The target is the phage replisome organizer protein from Lactococcus lactis.

Target sequence: MRGDKRREEERREDKKREEETENLFDNYFQIFSEFTKGIKPQPRIDAMHEFAELSPEQRSEAITGAKNYILWYQNSGNDIKFSKNAAVFLKDMIFIDYQEIPEEQSGYDPELGF

Starting binder sequence: PSPKELAKLHYEAVDRGAAAEITALKALLDKASDSDLKDYLEDRIGDYIVEQPRAKGKIQRLERKIAQ

Predicted complex (target, then binder):
């Protein structure tokens, strides 16, 4: 009987983590689905699998990167059909390049070396 | 030319090169009839579009550093 209470507590913690991940994913996926509005299909299942593979830090970065990417894309004048979908955006880790523009925090740019 | 000015010229060339590649790929896409080839070309165009804001951001940052 005592082991049943510990198993129940472990199930509650696992369920909480799953719900938090699902909530974050829903936010992430909505950014892309609102952007394309059905013009470009968004592969929800594939995107969910890629999102679940990310670390908690990367999941936060993915959401920030998606917002920045789409804002930039909408201002670029490029056809929506050429945009990266929600699954590929994660698989190719494109969000890394869209965290912050401009990068004013340190003034140093690792890619530039100064 | 300073190292910052040379880096700026580099990213300006990267940006122009991406634009040229996009133009060429769109011309190939217009001629493509095979759906797998179309998907490939669209993905390649998307890759170059993704590179443009990175290059433009570096140019903008370098312009501020040069002005200081």
């Amino acid at each position: 009987m005592r082991g049943d209470k510990r198993r129940e507590e472990e199930r509650r913690e696992d369920k909480k983590r799953e719900e938090e991940t699902e909530n974050l994913f829903d936010n992430y996926f909505q950014i892309f689905s609102e952007f394309t509005k059905g013009i470009k299909p968004q592969p929800r299942i594939d995107a969910m699998h890629e999102f679940a593979e990310l670390s908690p830090e990367q999941r936060s970065e993915a959401i920030t990167g998606a917002k920045n990417y789409i804002l930039w894309y909408q201002n670029s004048g490029n056809d929506i059909k050429f945009s990266k979908n929600a699954a590929v955006f994660l698989k190719d880790m494109i969000f890394i390049d869209y965290q912050e523009i401009p990068e004013e925090q340190s003034g140093y740019d690792p890619e530039l070396g100064f | 030319p300073s190292p910052k000015e040379l880096a700026k010229l580099h990213y300006e060339a990267v940006d122009r090169g991406a634009a040229a590649e996009i133009t060429a790929l769109k011309a190939l896409l217009d001629k493509a009839s095979d759906s797998d080839l179309k998907d490939y070309l669209e993905d390649r165009i998307g890759d170059y579009i993704v590179e443009q804001p990175r290059a433009k951001g570096k140019i903008q940052r370098l312009e501020r550093k040069i002005a200081q």

Every structure here is a prediction, and every statement about binding is inferred from those predictions rather than measured.

The first mutant is Asp43Glu+Ile49Met, both in the binder's second helix. Asp43 forms a backbone hydrogen bond with target Lys84, and Ile49 sits against target Trp72, Tyr73, Asn78 and Phe82. The pair is predicted to weaken binding. No reliable bound arrangement emerges, so the cause is unclear, and the starting design remains the parent sequence.

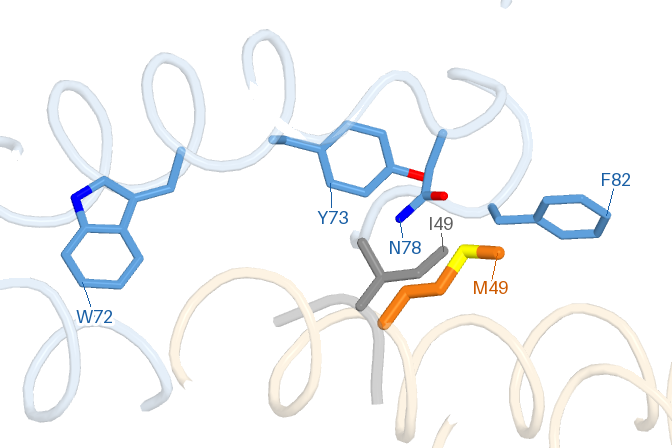
Ile49Met beside target Trp72, Tyr73, Asn78 and Phe82, with the old side chain in gray, the new one in orange and target residues in blue. Each close-up shows one of several predicted models, with close polar atoms joined by dashes; the description keeps to bonds found in a majority of the models.

Val50Leu changes a second-helix residue that touches target Lys84 and Ile94 and has a backbone hydrogen bond with Tyr98. This mutation is predicted to strengthen binding greatly and becomes the parent sequence. Leucine keeps both packing partners but loses the hydrogen bond, while binder Arg54 gains a salt bridge to target Asp97, and binder Pro3 and Ala7 reach target Phe114. The longer branched side chain probably fits this largely nonpolar patch better.

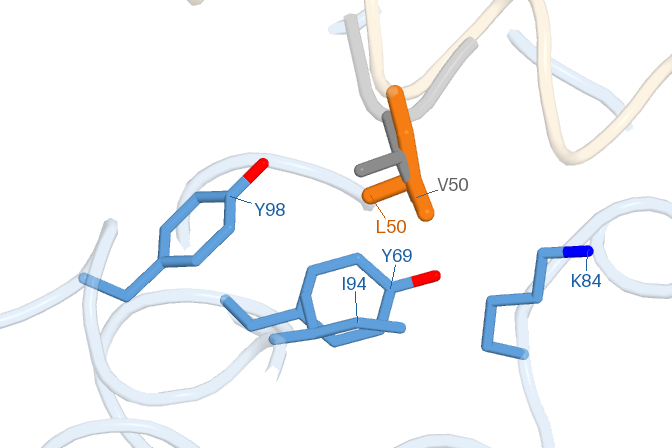
Val50Leu with target Tyr69, Lys84, Ile94 and Tyr98.

Ala24Arg+Leu50Val alters a first-helix alanine with no steady target contact and the leucine lying against target Lys84 and Ile94. Predicted binding weakens sharply. Arg24 finds no partner, and Val50 recovers the hydrogen bond with Tyr98. Given the previous mutant, the likely cause is losing leucine, whose fit seems to matter more than that bond.

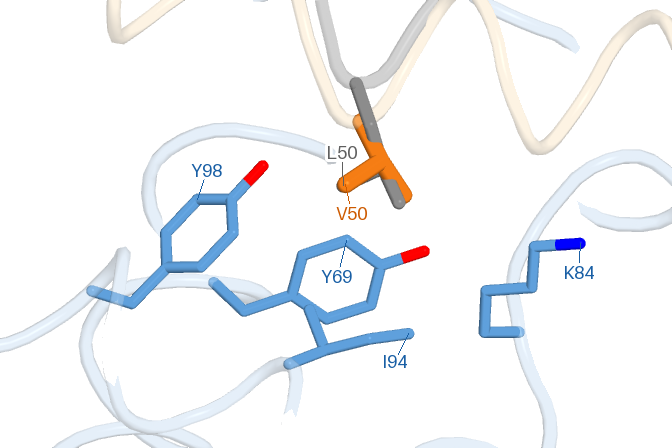
Leu50Val with target Tyr69, Lys84, Ile94 and Tyr98.

Ile45Leu+Leu50Met replaces the same leucine, along with a second-helix isoleucine resting on target Phe82. The mutant is predicted to bind much more weakly. Leu45 still touches Phe82, but Met50 leaves Lys84 and Ile94 for target Trp72 and Tyr73, and binder Lys26 loses Phe82. Flexible methionine may anchor the helix less well, though either mutation could contribute.

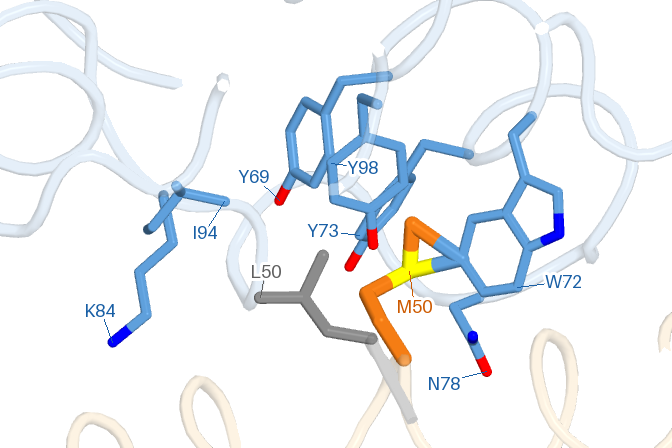
Leu50Met with target Tyr69, Trp72, Tyr73, Lys84 and Ile94.

Near the end of the second helix, Lys65 hydrogen-bonds to the backbone of Gly107 and Phe114 in the target's C-terminal tail. Lys65Arg is predicted to weaken binding. Arginine keeps the Gly107 bond and touches Asp109, but loses the Phe114 bond. Positive charge alone seems insufficient, and lysine's compact tip may suit these backbone groups better.

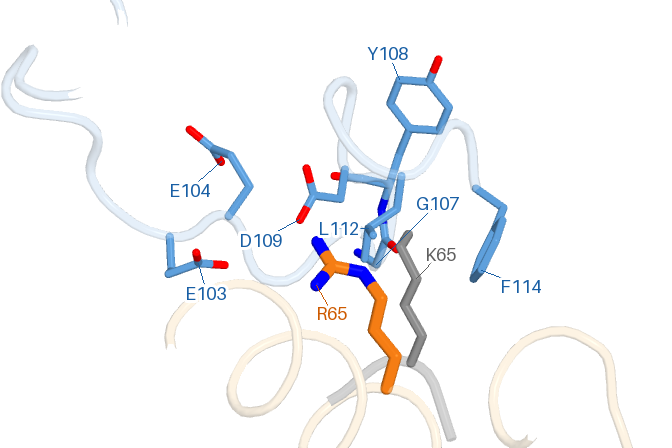
Lys65Arg with target Gly107, Asp109 and Phe114.

Gln68His changes the binder's terminal residue, which hydrogen-bonds to the backbone of target Gln105. Predicted binding is essentially unchanged, and the parent sequence stays. Histidine makes no lasting contact, suggesting that this bond at a chain end is worth little.

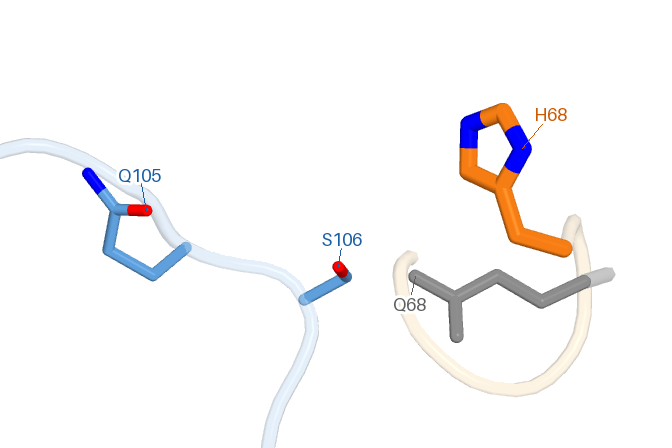
Gln68His with target Gln105 and Ser106.

Leu50Met+Lys65Glu replaces both the leucine against target Lys84 and Ile94 and the lysine bonded to the tail's backbone. Together they are predicted to weaken binding. The binder shifts, and Met50 keeps both partners and adds target Tyr69. Glu65 loses hold of the tail, and binder Pro3, Lys4 and Ala7 lose Phe114. Glutamate cannot donate lysine's hydrogen bonds and may be repelled by the acidic tail, but methionine could share the blame.

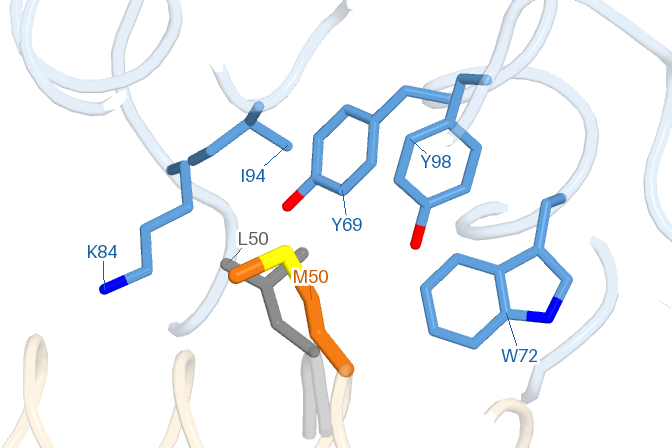
Leu50Met with target Tyr69, Lys84 and Ile94.

Arg54Ala+Arg61Lys changes two second-helix arginines, the first salt-bridged to target Asp97 and the second to Asp109 and Glu111. A large loss of binding strength is predicted. Ala54 has no steady partner, while Lys61 keeps the Asp109 bridge, loses Glu111 and hydrogen-bonds to target Ser106. Removing salt bridges to this acidic surface is a plausible cause, although the two mutations' effects cannot be separated.

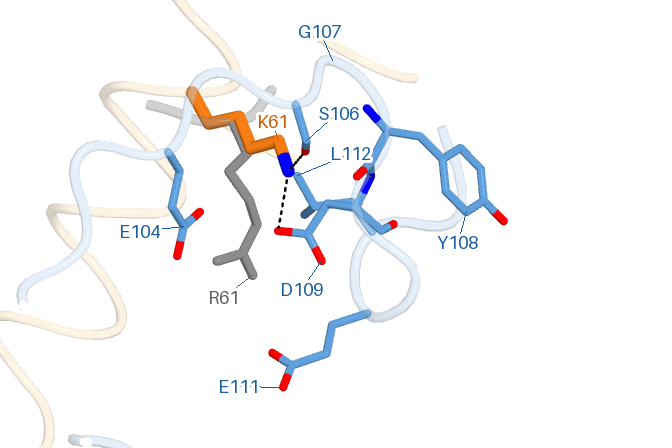
Arg61Lys with target Ser106, Asp109 and Glu111.

In Lys58Arg+Gln68Leu, the original second-helix lysine lies against target Leu112 and the glutamine bonds to the Gln105 backbone. Binding is expected to weaken. Arg58 still touches Leu112, and Leu68 has no stable contact. Since losing the Gln105 bond made little difference earlier, suspicion falls on Arg58, though its contacts do not show why.

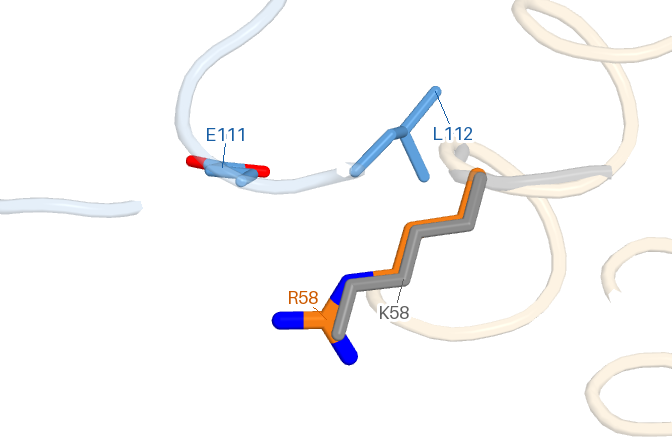
Lys58Arg with target Glu111 and Leu112.

Asp43Ser+Gln52Arg combines two second-helix positions: Asp43 has its backbone hydrogen bond with target Lys84, and Gln52 has no steady partner. This mutant is predicted to strengthen binding and becomes the parent sequence. Ser43 retains the bond, Arg52 makes no lasting contact, and a few tail contacts disappear, so the contacts do not explain the gain. The binder's added net positive charge may suit the acidic stretch of the target.

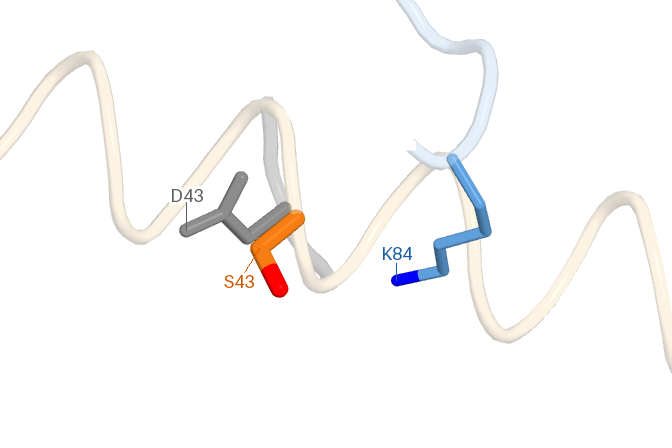
Asp43Ser with target Lys84.

Ala19Lys lengthens a side chain in the first helix that has no regular contact with the target. It leaves predicted binding about the same and is not kept. The binder shifts and Lys19 only grazes target Asp109 and Leu112, probably too loosely to help.

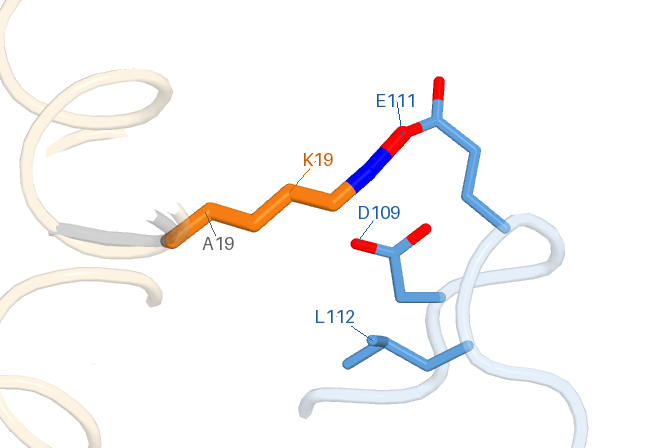
Ala19Lys with target Asp109, Glu111 and Leu112, the old binder superimposed on the new pose.

Tyr40Ile replaces a second-helix aromatic residue that also lacks a steady target partner. The prediction shows no real change, so the parent sequence stands. Isoleucine makes no contact either, as fits a position outside the interface.

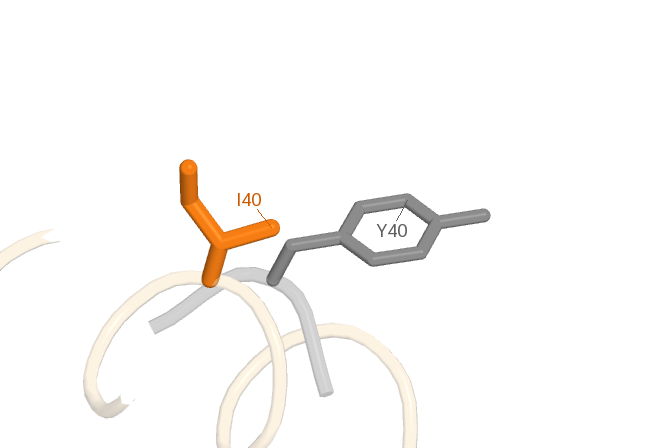
Tyr40Ile, with no target residue near enough to draw.

Lys56Phe+Lys58Ile makes two second-helix lysines hydrophobic. Lys56 has no consistent contact, whereas in this parent sequence Lys58 bridges to target Asp109 and Glu111 and touches Leu112. The change is predicted to weaken binding greatly. The binder moves, Phe56 finds no partner and Ile58 retains only Leu112. Losing the salt bridges and positive charge probably costs more than the nonpolar side chains return.

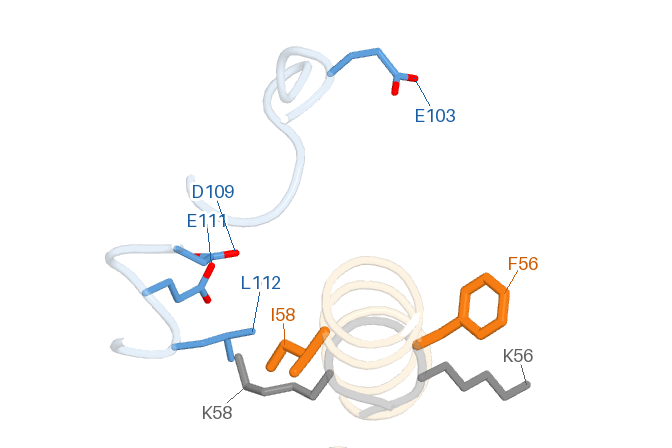
Lys58Ile and Lys56Phe with target Glu103, Asp109, Glu111 and Leu112.

Ala19Lys+Gly57Ala changes one residue in each helix, neither in steady contact with the target. Predicted binding holds level, and the pair is not carried forward. Lys19 has no stable partner, while Ala57 now touches target Trp72. That small contact appears insufficient here.

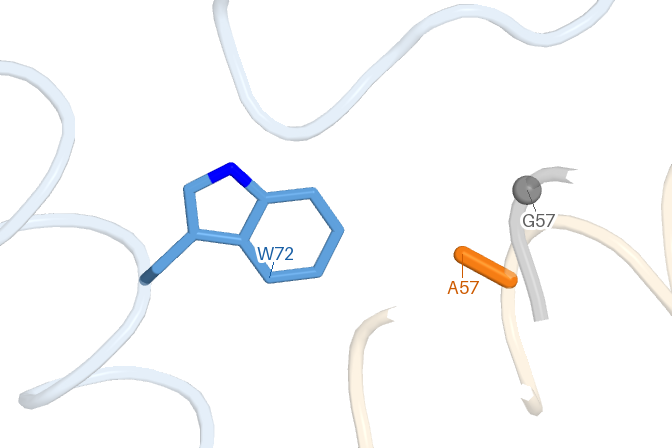
Gly57Ala with target Trp72.

Lys26Arg+Lys58Arg swaps the first-helix lysine resting on target Phe82 and the lysine that engages Asp109, Glu111 and Leu112. Weaker binding is predicted. Arg26 stays on Phe82, but Arg58 loses all its partners. Every mutant replacing Lys58 has fared worse, which suggests a preference for lysine itself, although each carried a second mutation.

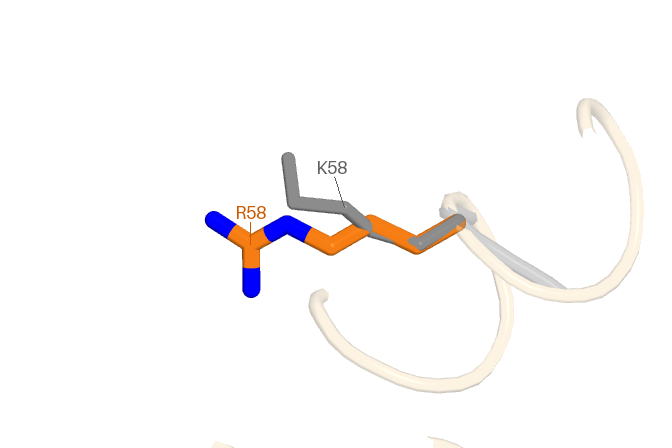
Lys58Arg, with the old binder superimposed on the new pose and no target residue near enough to draw.

Pro53Asp+Gly57Ala changes residues a turn apart in the second helix. Pro53 touches target Trp72 and Pro102, while Gly57 has no steady contact. The pair is predicted to strengthen binding and becomes the parent sequence. The binder settles into a shifted position, with Asp53 against Trp72 and Tyr98 and hydrogen-bonded to the latter. Binder Lys56, Ala57 and Gln60 also meet Trp72, while Ile49 trades Trp72 and Phe82 for Tyr73. Replacing proline and glycine probably steadies the helix. Ala57 brought no gain alongside Lys19, which points toward Asp53, but the two may work together.

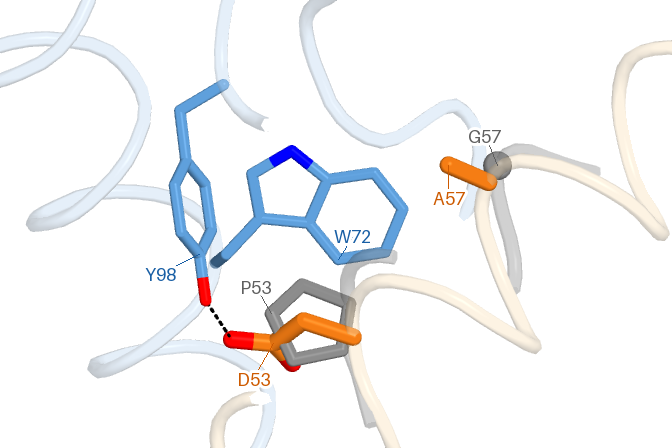
Pro53Asp and Gly57Ala with target Trp72 and Tyr98, the old binder superimposed on the new pose.

Glu42Gln removes the charge from a second-helix residue lying against target Phe82. Binding is predicted to stay much the same, and the mutation is not kept. Glutamine maintains the contact, which probably depends on the side chain's carbon stem rather than its charge.

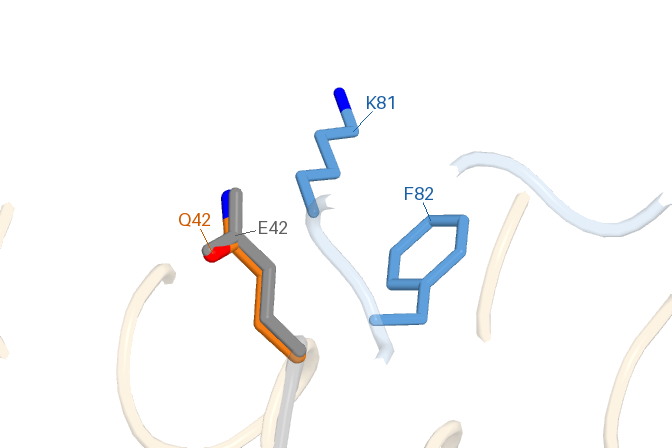
Glu42Gln with target Lys81 and Phe82.

The best design overall carries Asp43Ser+Val50Leu+Gln52Arg+Pro53Asp+Gly57Ala. Its interface is confidently modelled, and it is predicted to bind far more strongly than the starting design.

Final binder sequence: PSPKELAKLHYEAVDRGAAAEITALKALLDKASDSDLKDYLESRIGDYILERDRAKAKIQRLERKIAQ

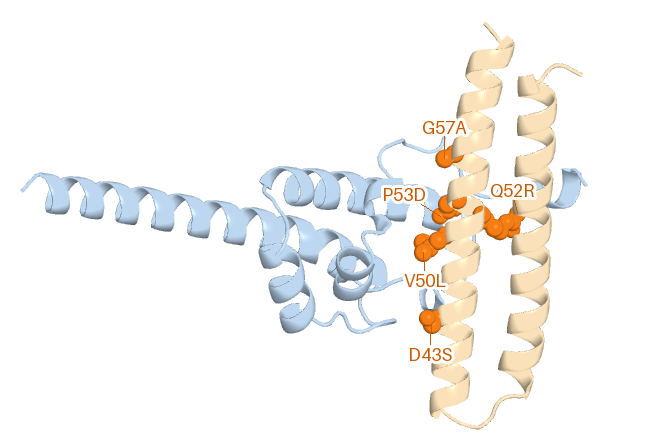
The final complex, with the target in pale blue, the binder in pale orange and side chains that differ from the start as orange spheres.

The predictions favor a binder that lays its second helix across the target's aromatic residues. The clearest preference is for leucine at binder position 50, which ends up against target Tyr69, Lys84, Ile94 and Tyr98. Binder Ile49 covers target Tyr73 and Asn78, while binder Lys26, Leu29, Glu42 and Ile45 supply nonpolar surface around target Phe82. Further along, the favored combination is a hydrogen-bond acceptor at binder position 53 for target Tyr98 and a small helix-forming residue at 57 against target Trp72.

Complementary polar groups surround this core. Binder Ser43 and Asp47 engage target Lys84, binder Arg54, Arg61 and Arg64 pair with target Asp97, Glu100 and Glu103, and binder Gln60 bonds to the backbone of target Ile101 and Glu103. The target's far tail, contacted by earlier designs, drops out of the final interface, so the apparent preference for lysine at binder positions 58 and 65 may belong to the earlier poses.

The predictions argue against valine or methionine at binder position 50 and against stripping positive charge from the second helix. They also caution against assuming that lysine and arginine are interchangeable, and they show little to gain from mutations at positions such as 19, 40 and 68, where the new side chain finds no firm partner.